Recognition of FlgB by a helical minibinder

The surface covered by the binder is a mostly helical face of FlgB, a rod protein of the bacterial flagellar basal body. It mixes aliphatic and aromatic side chains with polar and charged ones. All structures and effects described here are computational: a structure prediction, not an assay, decides how each mutant fares.

Target sequence: MVDKTILDTIEAALNAAELRHKVYSANIANVDTPGYKKYRISFEEKLQDALKNNNDLLEVQPEIFRITQTSFRNDGNNVNLDEEIVLMNQNTLKYQALSQLAQWFFDRYYTVIGGRRR

Starting binder sequence: MSKLEKLKKKLNEAIEAFMKSSGKSSKEDDMEFLTITVDYMVAASKAAEKGDFEKYEEAVETFAQKVKILILKNQ

Here is the predicted structure of the unmutated complex.
Amino acid sequence: MVDKTILDTIEAALNAAELRHKVYSANIANVDTPGYKKYRISFEEKLQDALKNNNDLLEVQPEIFRITQTSFRNDGNNVNLDEEIVLMNQNTLKYQALSQLAQWFFDRYYTVIGGRRR
Amino acid sequence: MSKLEKLKKKLNEAIEAFMKSSGKSSKEDDMEFLTITVDYMVAASKAAEKGDFEKYEEAVETFAQKVKILILKNQ
Repeated sequence: MVDKTILDTIEAALNAAELRHKVYSANIANVDTPGYKKYRISFEEKLQDALKNNNDLLEVQPEIFRITQTSFRNDGNNVNLDEEIVLMNQNTLKYQALSQLAQWFFDRYYTVIGGRRR
Repeated sequence: MSKLEKLKKKLNEAIEAFMKSSGKSSKEDDMEFLTITVDYMVAASKAAEKGDFEKYEEAVETFAQKVKILILKNQ
């Protein structure tokens, strides 16, 4: 019997990383938009809290936040292009690692080699 | 190889070592591995937000060490 909780959790983290990439891209696209405030996304900390509290991992959802307390530009826009690019690159590395983990758990649980399945 | 590439290799080696222990692992061990992984992701994300490579190194080393301990408990 295969317990899919771990795979479904990794899939949720992959989806969150994909959404995070879109959030960073949107911030970058608005680097010159007067008054624009950047967005961030929280998921892995919520997942960590669920693990610590023995809560249902599969009910954890990503949450998008608007960051309003800073100004990087005189027009109220707080997007720092270099920061967004660094964060987007790190998120890409996270996505690649999660993709590899998903593949390894899938292969571990579903691969049949030369024999009878249980 | 660069410092970052060495850390990526260390992460991959730890994951691969856990997977090779699969014949002895349990649901509890898989859940502990997930917890170790999530703790790593949170620590690495915080390090990236601050541009703190030393904290990123620390997160990778902690991940590798905890995975090694988990594998040894299954021996």

The binder has 75 residues in three helices and meets the target chiefly through the second. Each mutant is compared with the parent, the best design so far, and its swaps are kept only if it becomes the new parent.

The first mutant combines D30G, M31L and M41F in the second helix. D30 touches target F105, forms a salt bridge with R108 and hydrogen-bonds to Y109; M31 rests on target I6, and M41 on E44 and L98. The swaps are predicted to hurt binding. L31 keeps its contact and F41 adds target K94 and A97, but glycine gives up both polar bonds, a likely source of the loss.

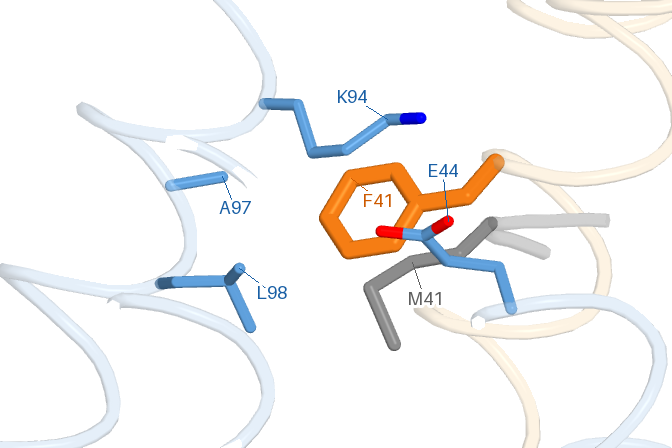
M41F beside target E44, K94, A97 and L98, with the old side chain gray, the new one orange and target residues blue. In every panel, a dashed line is a polar contact in that particular model; the text counts only contacts that most of the models share.

The next mutant carries M41L, S45N and F53W. Binder S45, one turn from M41, hydrogen-bonds to target K94, while F53 in the third helix has no lasting contact. With these swaps, predicted binding is stronger, and the mutant becomes the parent. L41 lies against target E44 and K94, and W53 makes no steady contact either. N45 bonds to both E44 and K94, so an amide that can donate and accept may suit this pair of opposite charges.

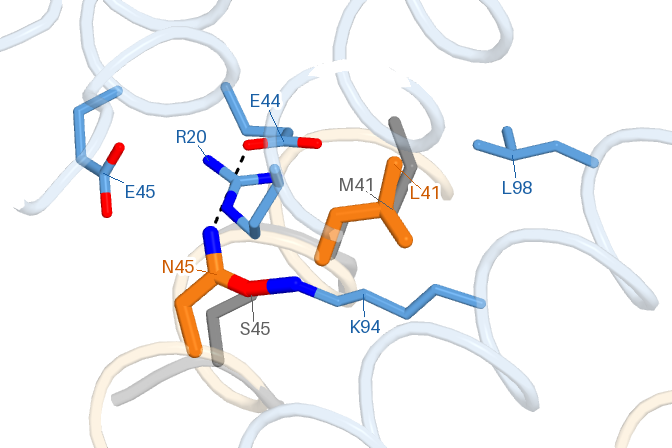
M41L and S45N with target R20, E44, E45, K94 and L98.

K27H, D39S and N45W alter three polar contacts of the second helix: K27 pairs with target D3, D39 bonds to Q48, and N45 links E44 and K94. The binder is predicted to hold on far more loosely. No reliable pose emerges, so the new contacts are unknown, though a bulky indole seems a poor substitute for the bridging amide.

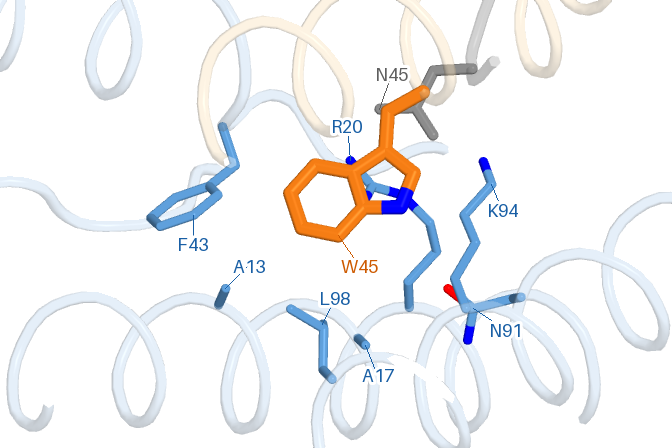
N45W among target A13, R20, F43, N91, K94 and L98.

S25G, E49R and Y56F come next. S25, in the loop, hydrogen-bonds to target R108; E49 only grazes target E83 and L87, and Y56 grazes Q90. The set is predicted to hurt binding, although R49 pairs with target E45 and F56 meets Q90 and L93. G25 loses the bond to R108, and a more flexible loop may outweigh those gains.

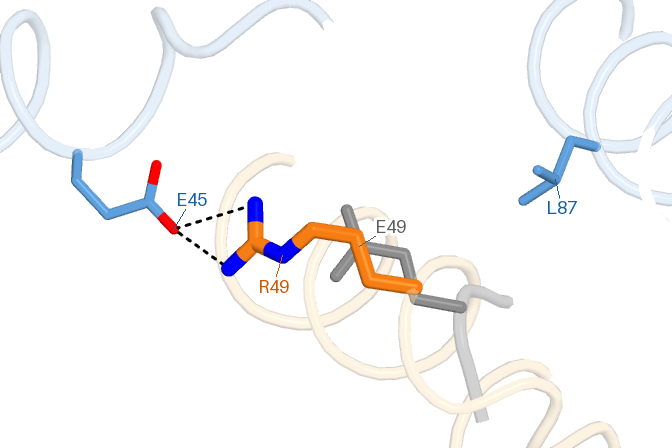
E49R with target E45 and L87.

K8M, I15L and F33L involve the first two helices. K8 bonds to target Q96, I15 touches L101, and F33 covers L101 and F105. Modelled binding is weaker than for the parent. M8 shifts to target L93, L15 to A97 and Q100, and L33 retains only L101. Leucine may be too small to span the patch, and binder D30 also loses its bond to target Y109.

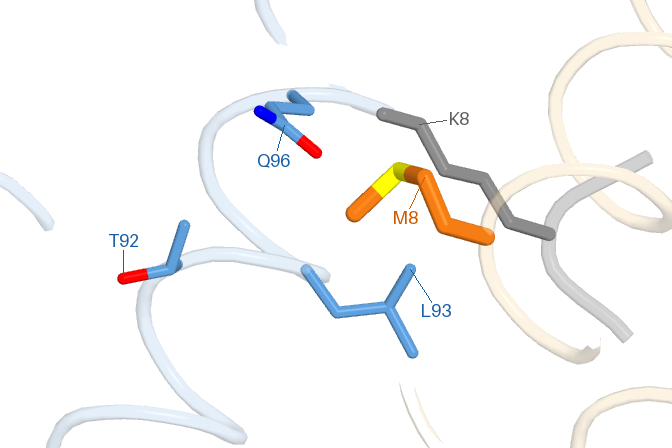
K8M near target T92, L93 and Q96.

D30N and F33E change neighbors on the second helix. D30 contacts target I6, F105, R108 and Y109, while F33 lies on L101 and F105. The predicted hold is far looser, and the model cannot place the binder with confidence. Removing the charge opposite R108 and putting a carboxylate against hydrophobic residues are both plausible causes.

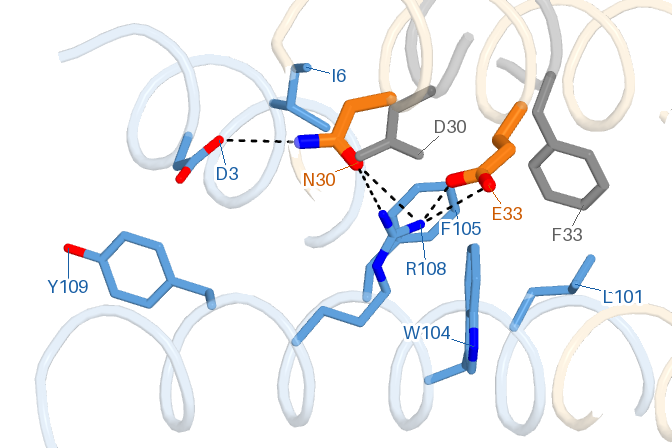
D30N and F33E with target L101, F105, R108 and Y109.

K27Y, F33L and L34G replace the lysine paired with target D3, the ring on L101 and F105, and a leucine resting on T9. Together they are predicted to hurt binding. Y27 touches D3 without a salt bridge, L33 reaches only F105, and G34 scarcely meets target I6 and L51. Glycine probably leaves a gap and loosens the helix.

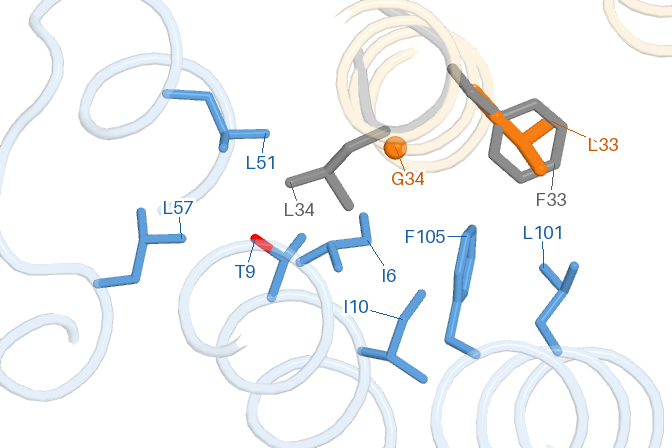
L34G and F33L with target I6, T9, L51, L101 and F105.

M19K, S25M and K27M lie in and around the loop. M19 rests on target W104 and F105, S25 bonds to R108, and K27 pairs with D3. Computed binding is stronger, and this mutant becomes the parent. K19 stays on W104 and bonds to target Q100, M25 holds R108 through a backbone bond, and M27 spreads over V2, D3 and Y109. Binder F18 also settles on W104 and F105. Broader nonpolar contact may more than repay the lost salt bridge.

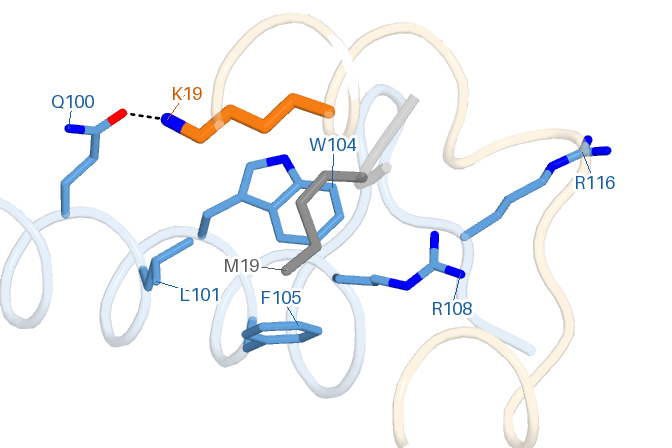
M19K with target Q100, L101, W104, F105 and R108.

In the mutant with E16F, F18V and D30E, the old residues are a glutamate skimming target Q100, the ring on W104 and F105, and the aspartate engaging F105, R108 and Y109. The binder is expected to hold on far more loosely. F16 finds no steady partner, V18 reaches only W104, and E30 keeps the salt bridge but not the bond to Y109. Side-chain length seems to matter here as well as charge.

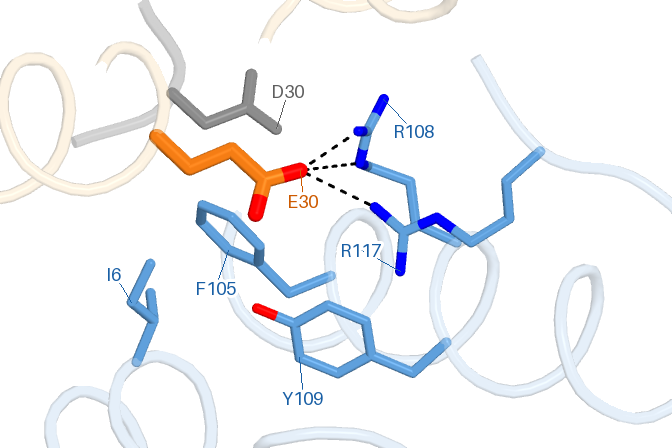
D30E with target I6, F105, R108 and Y109.

S22K, M27Q and D30N act on the same region. S22 touches target W104 and makes a backbone bond to R108, M27 covers V2, D3 and Y109, and D30 holds R108 and Y109. The swaps are predicted to hurt binding severely. K22 keeps only W104, Q27 only V2, and N30, still on F105, bonds to target D3 instead. Losing two links to R108 while adding positive charge nearby is a likely explanation.

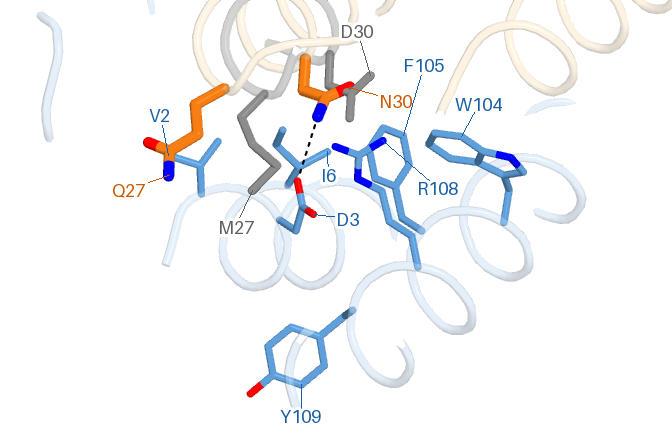
D30N and M27Q with target V2, D3, F105, R108 and Y109.

N12A and E16L replace first-helix residues that just brush target Q100, and M25S replaces the loop residue with a backbone bond to R108. Predicted binding is far weaker than for the parent. A12 and L16 make no lasting contact, while S25 still bonds to R108. Binder F18 slips off target F105 and L41 off L98, but the contacts do not readily explain so large a drop.

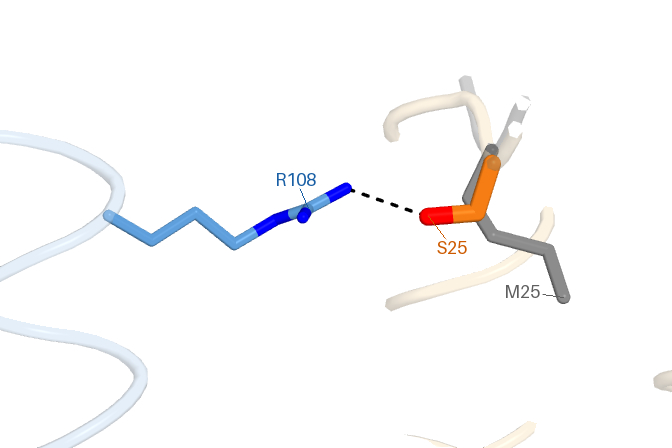
M25S beside target R108.

S22A, F33E and E49T span the interface. S22 meets target W104 and R108, and F33 meets L101 and F105; in this parent, E49 pairs with target R20 and R40 and bonds to Y24. The modelled hold is far looser, with no dependable pose. Both mutants containing F33E behave this way, suggesting that the hydrophobic patch rejects a charge, though the loss of the acid at 49 may contribute.

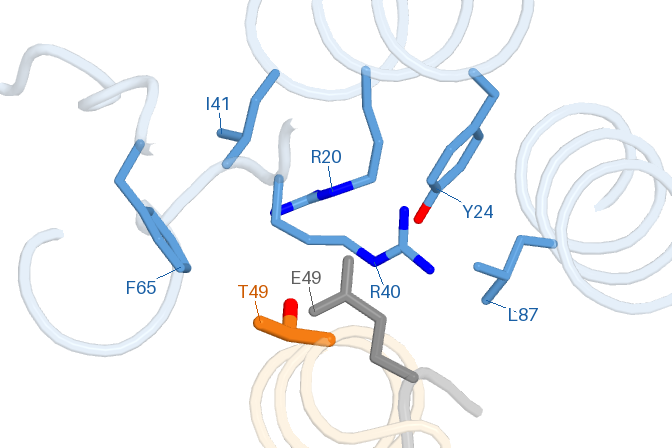
E49T with target R20, Y24, R40, I41 and L87.

K8Q changes a first-helix residue now lying on target L93, and T37V a second-helix residue at the fringe of L98 and L101. The pair is predicted to help binding and passes into the new parent. Both positions keep much the same contacts, leaving the cause unclear. Valine may suit the nearby leucines better than a hydroxyl does, and binder L4 gains target Q90.

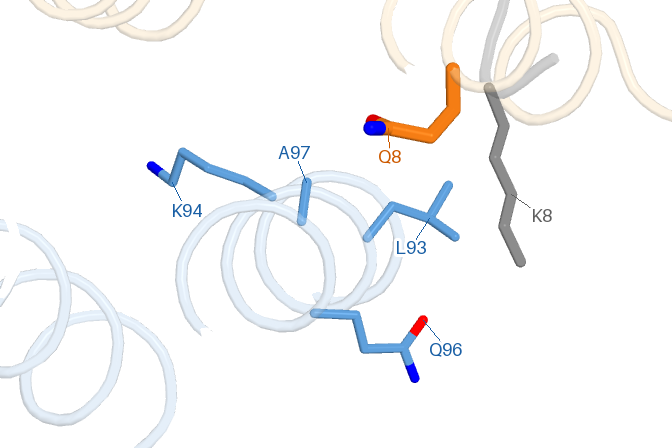
K8Q with target L93, K94, Q96 and A97.

V42T and W53K follow. V42 sits against target E44, E45 and Q48, and W53 by now rests on V86. With these swaps, computed binding is weaker. T42 keeps the same neighbors and bonds to the backbone of E44, but K53 has no steady contact. The lost aromatic surface may cost more than the hydrogen bond returns.

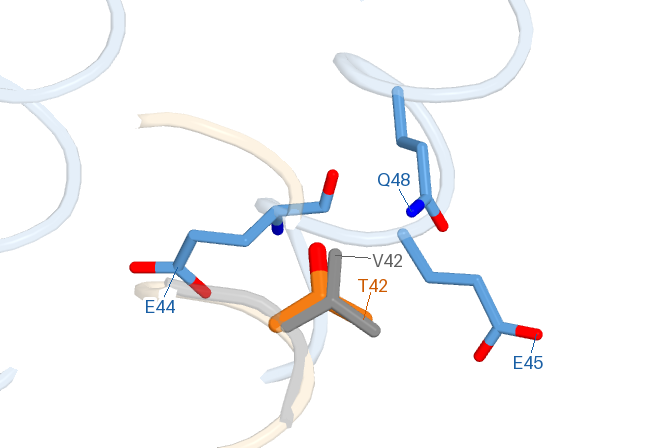
V42T with target E44, E45 and Q48.

L4V, S22A and E49D each shrink a side chain. L4 touches target Q90 and L93, S22 meets W104 and R108, and E49 contacts R20, Y24, R40 and L87. The binder is predicted to hold on more tightly, making this mutant the parent. V4 keeps Q90, and A22 keeps both contacts, since a backbone bond needs no hydroxyl. D49 still bonds to Y24 and forms its salt bridge with R40 rather than R20. The shorter acid may allow a closer fit, as binder Y40 gains target K94 and W53 gains L87.

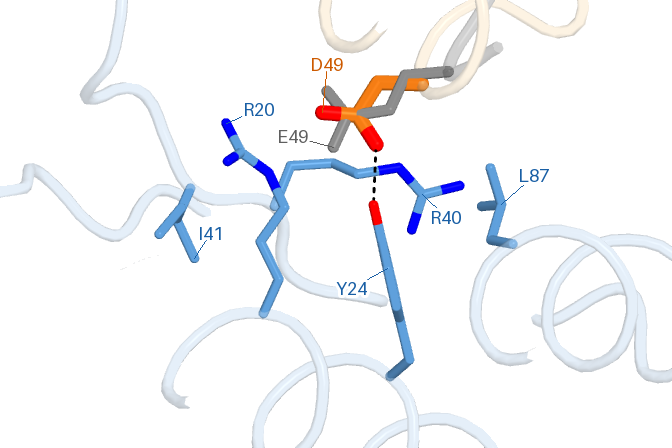
E49D with target R20, Y24, R40, I41 and L87.

E5N, A48L and D49T are tried together. Binder E5 grazes target L93, binder A48 grazes L87 and Q90, and D49 holds Y24 and R40. The swaps are predicted to hurt binding greatly. N5 has no steady contact and L48 presses on Q90, while T49 only skims L87. The loss of both polar bonds at 49 is a probable cause.

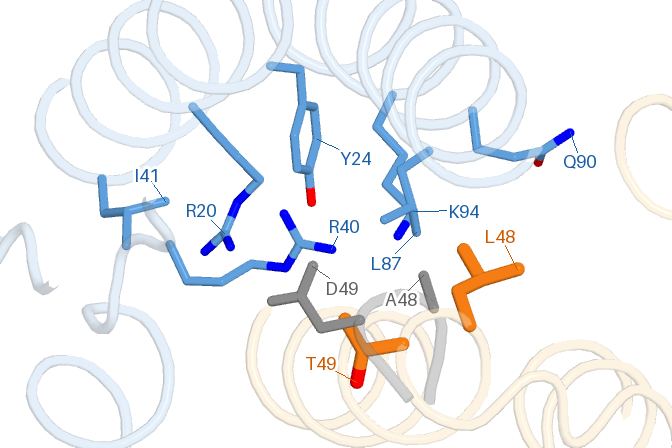
D49T and A48L with target R20, Y24, R40, L87 and Q90.

E5D, A22P and Y40S affect binder residues that respectively brush target L93, engage W104 and R108, and rest on K94. Expected binding is far weaker than for the parent. None of the new residues keeps a steady contact. Proline probably distorts the end of the first helix, where the backbone meets R108, and serine lacks the reach of tyrosine.

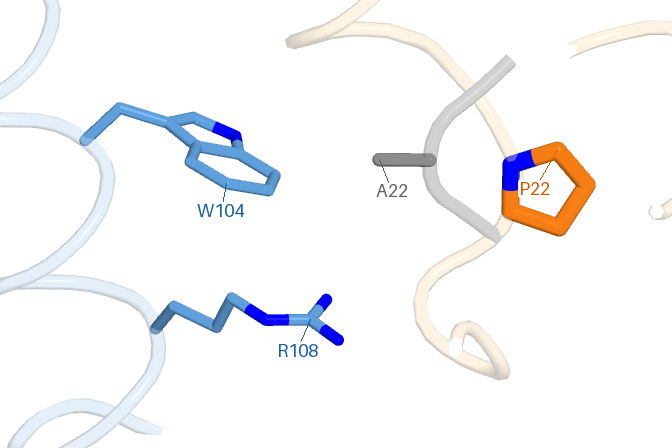
A22P beside target W104 and R108.

V4G, K19N and N45M replace the valine on target Q90, the lysine on W104, and the asparagine that touches R20 and links E44 and K94. The predicted hold is far looser. G4 loses contact, N19 stays on W104, and M45 merely leans on E44. Methionine cannot reproduce the two hydrogen bonds, which likely accounts for part of the decline.

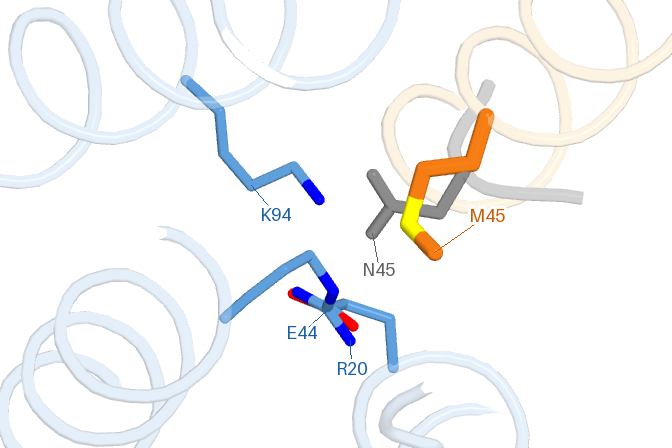
N45M with target R20, E44 and K94.

D49Y and W53Q exchange the acid holding target Y24 and R40 and the indole lying on V86 and L87. They are predicted to hurt binding sharply. Y49 bonds to target R20 and the backbone of I41 and touches R40 and L87, while Q53 hardly reaches Q90. These new contacts apparently cannot replace a salt bridge and a broad nonpolar surface.

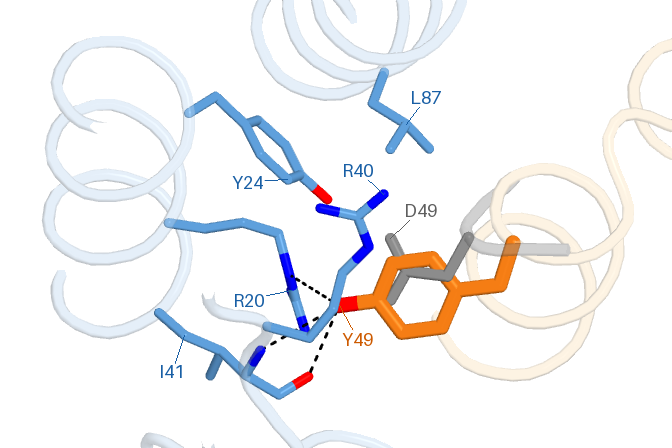
D49Y with target R20, Y24, R40, I41 and L87.

The best design is the parent formed by L4V, S22A and E49D, which also inherits K8Q, M19K, S25M, K27M, T37V, M41L, S45N and F53W. Its modelled interface is confident, and its predicted binding is far stronger than that of the starting design.

Final binder sequence: MSKVEKLQKKLNEAIEAFKKSAGKMSMEDDMEFLTIVVDYLVAANKAADKGDWEKYEEAVETFAQKVKILILKNQ

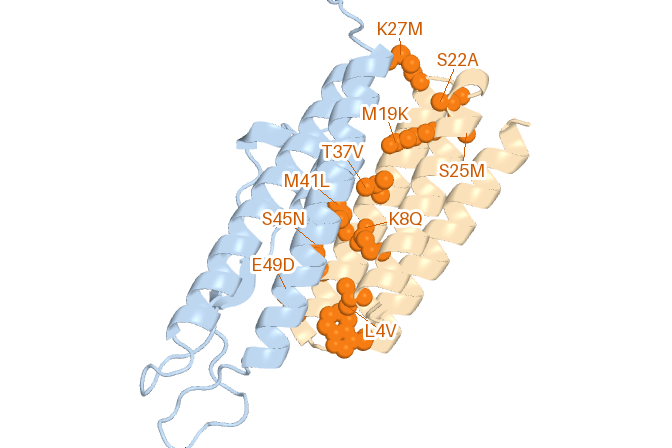
The final complex, with the target pale blue, the binder pale orange and side chains that differ from the start as orange spheres.

Because the swaps come in groups, the preference at any one position is an inference. At one end of the site, the predictions favor phenylalanines at binder positions 18 and 33 against target L101, W104 and F105, and aspartate at 30 to engage both R108 and Y109. They also favor a small residue at 22 and methionine at 25, with backbone bonds to R108, and nonpolar bulk at 27 and 34 against the target's N-terminal helix.

Toward the other end, the predictions favor asparagine at binder position 45 between target E44 and K94, an acid at 49 (aspartate in the best design) facing Y24 and R40, and tryptophan at 53 over V86 and L87. They argue against a charge or a smaller side chain at 33, proline at 22, glycine at contact positions, and large hydrophobic residues in place of the polar links at 45 and 49.